The binder covered a largely helical face of a thylakoid-associated protein from Nostocales, where aromatic and aliphatic side chains lie around a short loop and charged groups line the rim. The binder itself was a 68-residue minibinder with three helices. All structures and binding effects described here were inferred by computation, not observed.

Target sequence: MTEQELLEAMKLTIIARDWQGYLSFRRQLIALDPKFQSKMRAFYEELSDADLIAYADYFGFDQKLPNHIKEYLKIKEKAKQEERERLAQERTSAWETTIQSSKPILRKPSKD

Starting binder: MSELERWYREAKRALKRTLKRRLEAEGEDASEEVIQEMADETLTPSLFERIMRAYERAARRAGRRRRQ

Predicted structure:
């Protein structure tokens, strides 16, 4: 197989969750081009959000990501709330609309 | 940034445990050198950030549907 064919096959083993196939093609790629990692990085750039989540699950490190994500989101929301409160204090009476995402015009119904 | 780096290191340790388990199950070389090389190939800091952002977007979508 050519290097390009091996790269494509290896990428498909990741999607298909085929560990034995992954190892087999990785060994063949190392024999042809030990620097194949930079070409695999281009593949990683093409992954969708769903593929990225499946990738993390396939390699077994997603157990740590869900907890970290929850903590990260809490910190981000707290920082956003604190900034809104600081700005409201500068304006003395601005009512906080943080919990109300009910503004009807916030969401545009355009589907491209 | 130190929070993201800590999370990356934790994720990478979990990845290394998975790689070791799988290599051993296949009778392959599971030396620390091989595991480290495979982990570095599999999870870079930039890819980890993209994965974190993907989970973040998914979490935001779930929160929006909570109003139903």
């Amino acid at each position: 197989m050519t290097e390009q064919e091996l790269l494509e096959a290896m990428k498909l083993t990741i999607i298909a969750r085929d560990w034995q196939g992954y190892l087999s093609f990785r060994r063949q790629l190392i024999a042809l081009d030990p620097k194949f990692q930079s070409k695999m990085r281009a593949f990683y750039e093409e992954l969708s959000d769903a593929d990225l989540i499946a990738y993390a699950d396939y390699f077994g490190f997603d157990q740590k990501l869900p907890n970290h994500i929850k903590e990260y989101l809490k910190i981000k929301e707290k920082a956003k709330q604190e900034e809104r409160e600081r700005l409201a204090q500068e304006r003395t009476s601005a009512w906080e609309t943080t919990i109300q995402s009910s503004k009807p015009i916030l969401r545009k119904p355009s589907k491209d | 940034m130190s929070e993201l780096e800590r999370w990356y290191r934790e994720a990478k340790r979990a990845l290394k445990r998975t790689l070791k388990r799988r290599l051993e199950a296949e009778g392959e070389d599971a030396s620390e050198e091989v595991i480290q090389e495979m982990a570095d190939e599999t999870l870079t800091p930039s890819l980890f950030e993209r994965i974190m952002r993907a989970y973040e977007r998914a979490a935001r979508r779930a929160g929006r549907r909570r109003r139903q």

Each step edited the parent sequence, meaning the best design up to that point.

The first step was L19→M/L47→I. L19, in helix 1, had touched target W19, and L47, in helix 3, had lain against target Y44 and Y55. The variant's predicted affinity, compared with the parent's, was lower, and it was dropped. M19 moved to target F59, while I47 traded target Y55 for E45. Either change could have been responsible.

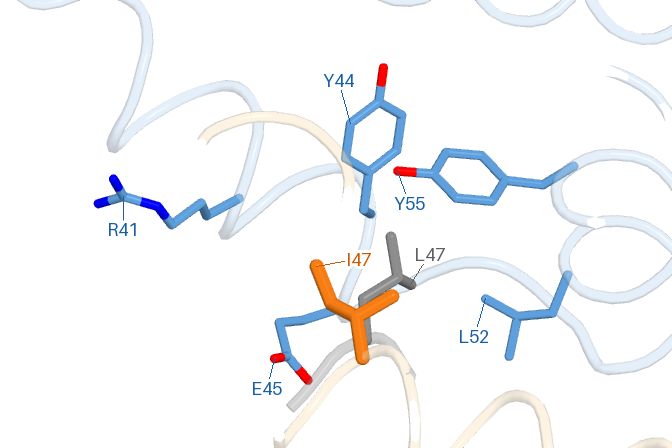
L47→I near target Y44, E45 and Y55, with the old side chain gray, the new one orange and target residues blue. These views use one predicted model apiece and draw its polar contacts as dashes; only those that persist from model to model count as bonds in the text.

Next came E28→Q/E37→N. E28, in a loop, had formed a salt bridge with target R27; E37, in helix 2, had no lasting partner. The modelled grip tightened, and this became the parent sequence. Neither amide made steady contact, although binder Y55 now reached target D62. The contacts offer little explanation for the gain.

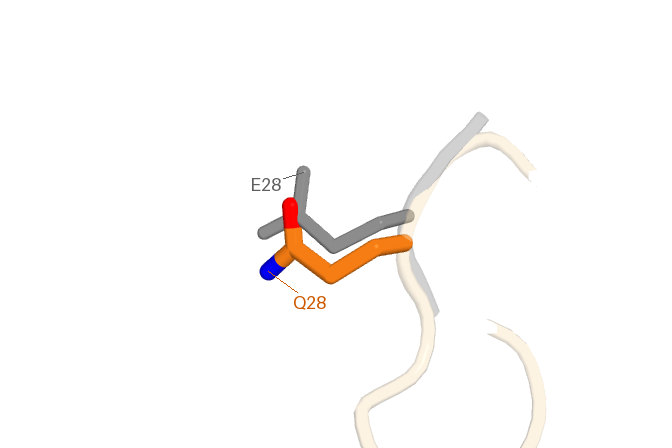
E28→Q, with the old binder laid onto the new pose and no target residue close enough to draw.

E10→A/F48→Y altered a hydrogen bond donor or acceptor at each site: E10 had bonded to target H68, while F48, which acquired a hydroxyl, had rested on target L65. The predicted affinity roughly equalled the parent's, so the parent stayed. A10 only grazed target K64 and Y48 only grazed L65, suggesting that neither original contact was essential here.

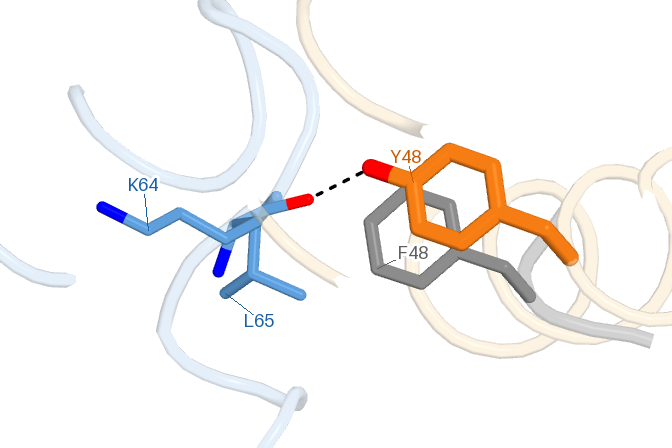
F48→Y beside target K64 and L65.

S46→E/I51→V changed two helix 3 residues. S46 had no steady partner, and I51 sat against target L52, A56 and F61. Computed affinity came out higher, and both edits were kept. E46 made no lasting contact, and V51 retained the same neighbours. Binder F48 now reached target F61, and binder E10 formed a salt bridge with target K64. Perhaps the smaller valine let the helices settle closer.

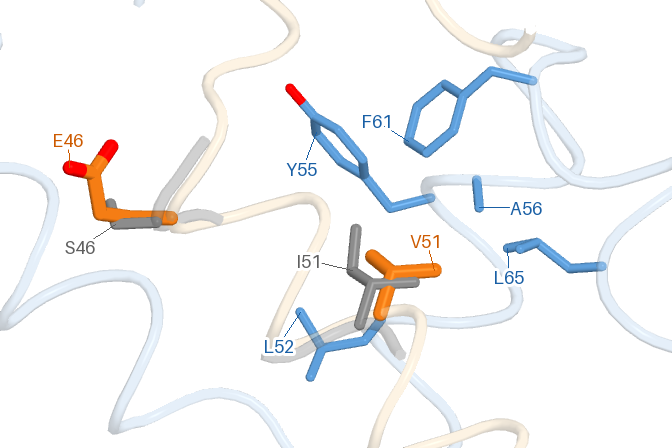
I51→V and S46→E, with target L52, A56 and F61.

In W7→T/T18→F, the tryptophan had leaned on target H68, and the threonine had touched target F59 and hydrogen-bonded to its backbone. The predicted grip loosened sharply, and the edits were discarded. T7 met target L65, F18 lay against target Y58 and F59 without the hydrogen bond, and binder E10 lost its polar links. Removing bulk at one point and adding it at another may have unseated helix 1.

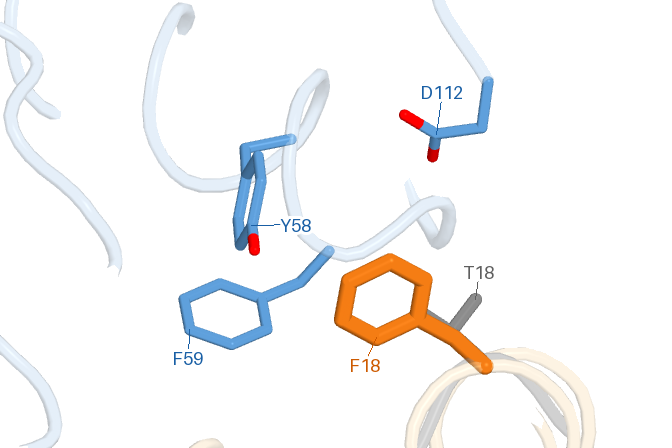
T18→F near target Y58 and F59, with the old binder laid onto the new pose.

T42→I/Y55→L replaced two hydroxyl-bearing residues. T42, in helix 2, had hydrogen-bonded to target R26 and nestled against target Y55 and F59. Binder Y55 had touched target I53, L65 and P66 and bonded to D62. The expected affinity trailed the parent's by a wide margin, and neither edit survived. I42 kept the aromatic neighbours and a backbone bond to target Y55 but lost R26; L55 reached only target I53 and I69. Both sites probably valued a polar group alongside their nonpolar surface.

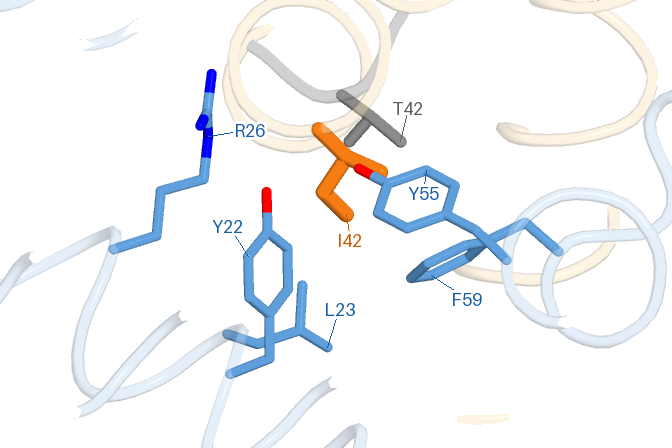
T42→I among target R26, Y55 and F59.

For E41→F/L47→V, the glutamate had touched target I30 and F36, its backbone bonded to target R26, and L47 still lay on target Y44 and Y55. Predicted affinity was about the same, leaving the parent in place. F41 added target Q37, while V47 kept only Y44. The changes may have offset each other, but losing the Y55 contact was apparently tolerable, so it cannot simply explain the first step.

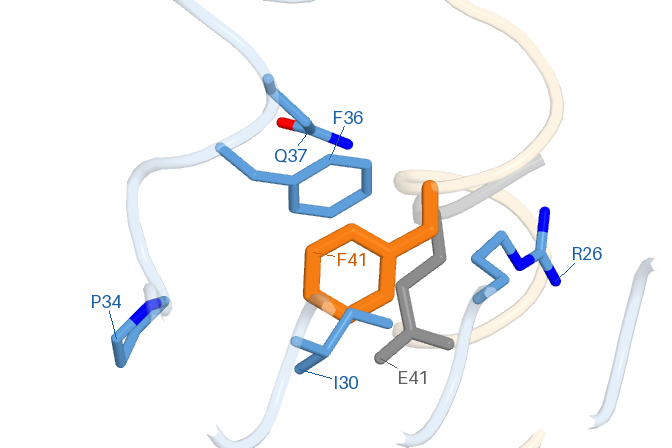
E41→F beside target I30, F36 and Q37.

V51→M/R57→D involved the valine against target L52, A56 and F61, and an arginine paired with target D49. The modelled grip slackened greatly, and the variant was set aside. M51 kept the same neighbours, but D57 put a negative charge beside target D49. Repulsion is the likely culprit, though methionine may also have crowded its site.

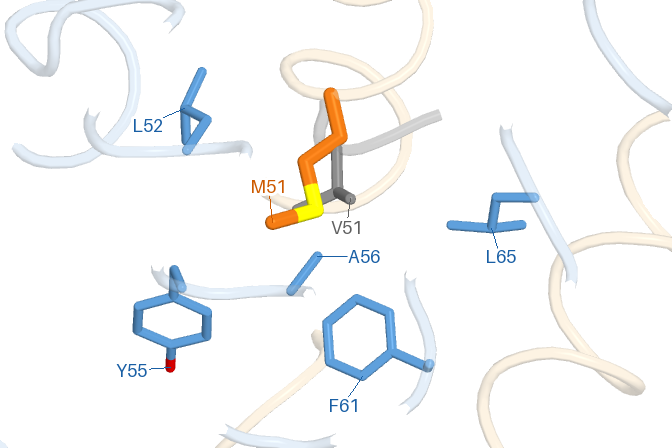
V51→M against target L52, A56 and F61.

L47→A/M52→S shortened the residues touching target Y44 and Y55 and target I69, respectively. The predicted affinity fell far below the parent's, and the pair was rejected. The binder could not be placed reliably, so no new contacts could be read. Plausibly, helix 3 had surrendered too much hydrophobic surface.

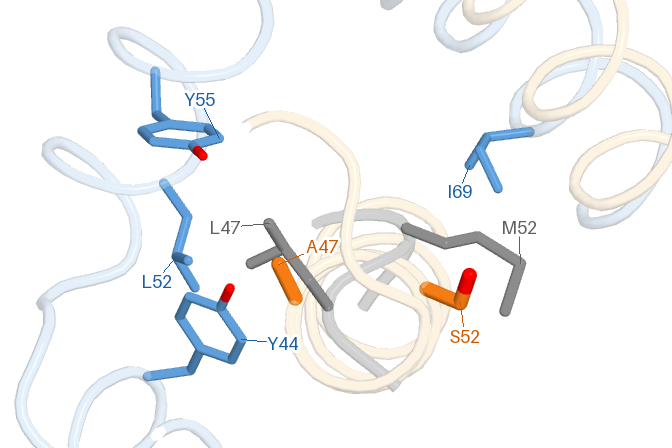
L47→A and M52→S laid onto the earlier pose, near target Y44, Y55 and I69.

In L15→F/R61→K, the leucine had fitted against target F59 and F61, while the arginine had just brushed target D49. Computed affinity was much lower, and the parent stood. F15 kept both aromatic partners and K61 had none, but the pose shifted and binder E10 lost target K64. The larger ring may have levered the binder out of position.

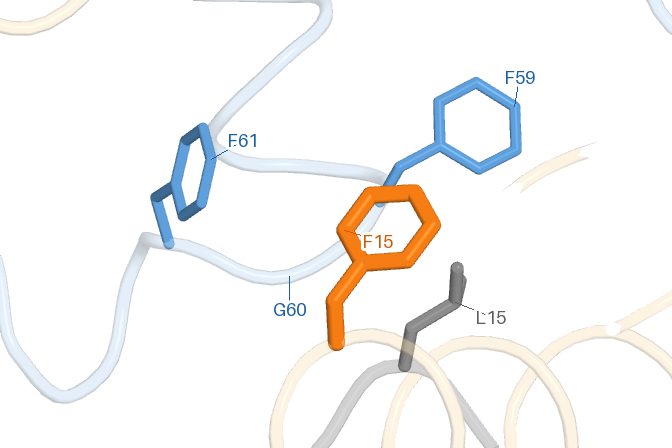
L15→F beside target F59, G60 and F61.

E41→H/T42→E returned to helix 2, where E41 touched target I30 and F36, and T42 met target R26, Y55 and F59. The predicted grip weakened severely, and the edits were dropped. H41 lost F36, while E42 gained a salt bridge to R26 and hydrogen bonds to target Y22 and Y55. Attractive as those look, they may not have repaid the cost of partly burying a charge where threonine had fitted.

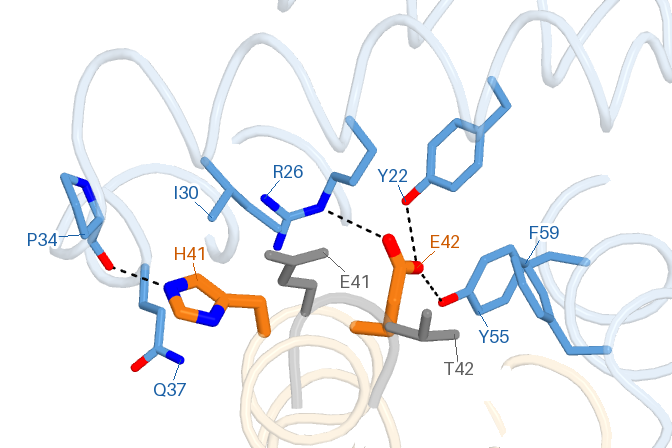
T42→E and E41→H, with target Y22, R26, I30, Y55 and F59.

E10→I/R22→F removed E10's links to target K64 and H68 and R22's hydrogen bond to the backbone of target Y58. The expected affinity trailed that of the parent, which was retained. I10 still touched K64, and F22 lay against target Y58 and F59, while binder W7 left H68. Since an alanine had earlier been tolerated at position 10, suspicion falls somewhat more on R22→F, although the parent had changed since.

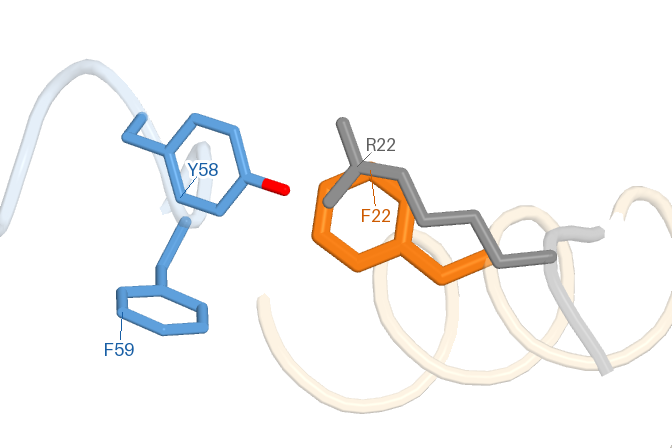
R22→F against target Y58 and F59.

With A14→E/L19→F, the alanine had skimmed target G60 and F61, and the leucine now rested on target F59. Predicted affinity was essentially unchanged, and the variant was not adopted. E14 touched target F61 and bonded to the backbone of target Q63, while F19 stayed on F59. These sites seemed to accept larger residues without rewarding them.

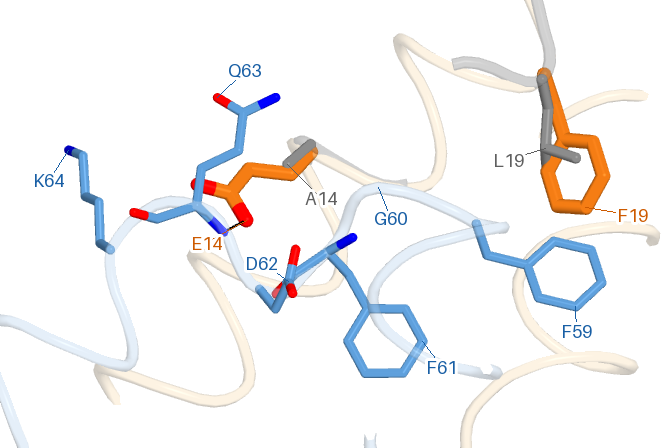
A14→E and L19→F along target F59, F61 and Q63.

L47→R/R61→H changed the leucine on target Y44 and Y55 and the arginine at the fringe of target D49. The modelled grip loosened drastically, and the edits were abandoned. No trustworthy binding arrangement emerged. A long, charged side chain was probably ill suited to the aromatic patch facing position 47.

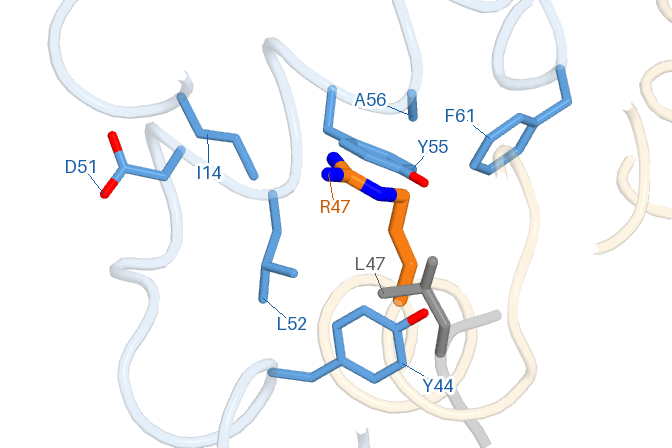
L47→R laid onto the earlier pose, near target Y44, L52 and Y55.

Y55→L/R61→S revisited the tyrosine spanning target I53, D62, L65 and P66, together with the arginine near target D49. The predicted affinity fell short of the parent's, so the parent remained. L55 again touched only target I53 and I69, and S61 had no steady partner. Two declines with L55 argue for the tyrosine, and the milder one here hints that T42→I had carried a cost of its own.

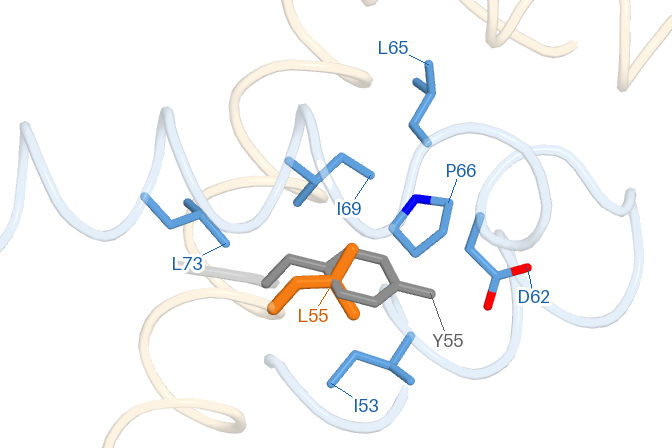
Y55→L among target I53, D62, L65, P66 and I69.

In R50→M/A58→Q, the arginine had lain along target E45 and L52 without a salt bridge, and the alanine had no steady contact. Computed affinity was higher, and this became the parent sequence. M50 settled against target Y44 and E45, while Q58 grazed target I53. An uncharged chain may have suited the edge of that ring better, though the edits were not tested separately.

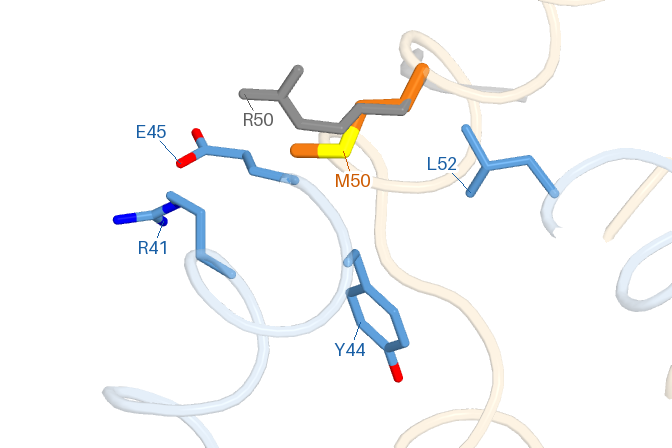
R50→M beside target Y44, E45 and L52.

M50→F/A54→V enlarged that methionine on target Y44 and E45 and an alanine touching target D49, L52 and I53. The predicted grip neither tightened nor loosened appreciably, and the parent was kept. F50 additionally reached target R41 and L52, while V54 kept the same neighbours. The extra bulk evidently bought little.

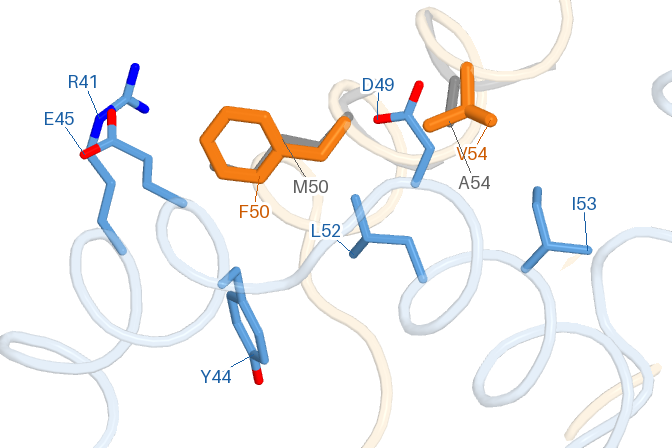
M50→F and A54→V, with target R41, Y44, E45, D49, L52 and I53.

The best design overall carried E28→Q/E37→N/S46→E/R50→M/I51→V/A58→Q. It was predicted to bind far better than the starting binder, with a confidently modelled interface in which binder E46 now paired with target R41.

Final binder: MSELERWYREAKRALKRTLKRRLEAEGQDASEEVIQNMADETLTPELFEMVMRAYERQARRAGRRRRQ

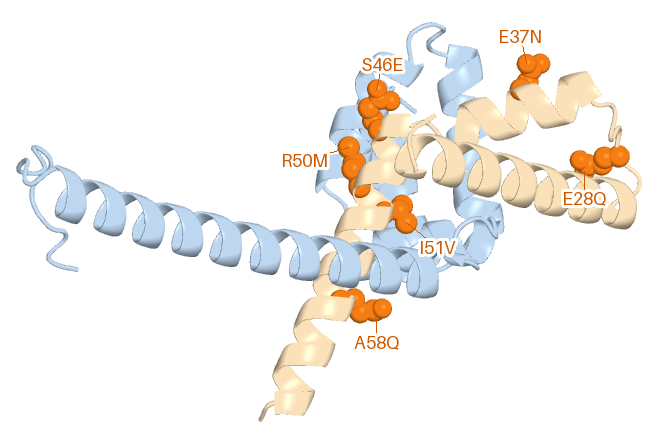
The final complex, with the target pale blue, the binder pale orange and side chains that differ from the start as orange spheres.

For this target, the predictions favor modestly sized nonpolar residues at the centre: binder L15 by target F59, V51 against target L52, A56 and F61, L47 and M50 by target Y44, and M52 by target L65 and I69. They favor polar groups at particular spots around it: binder T18 beside target F59, R22 at the backbone of target Y58, T42 at target R26, Y55 at target D62 and R57 opposite target D49. Binder W7 and E10 covered target H68 and K64, and E10's salt bridge vanished in many weaker variants, perhaps as a sign of poor seating. Because every edit came paired, these assignments remain inferences. The predictions weigh against large rings at binder positions 15 and 18, alanine or arginine at 47, an acid at 42 or 57, and trading the hydroxyl-bearing residues at 42 and 55 for purely nonpolar ones.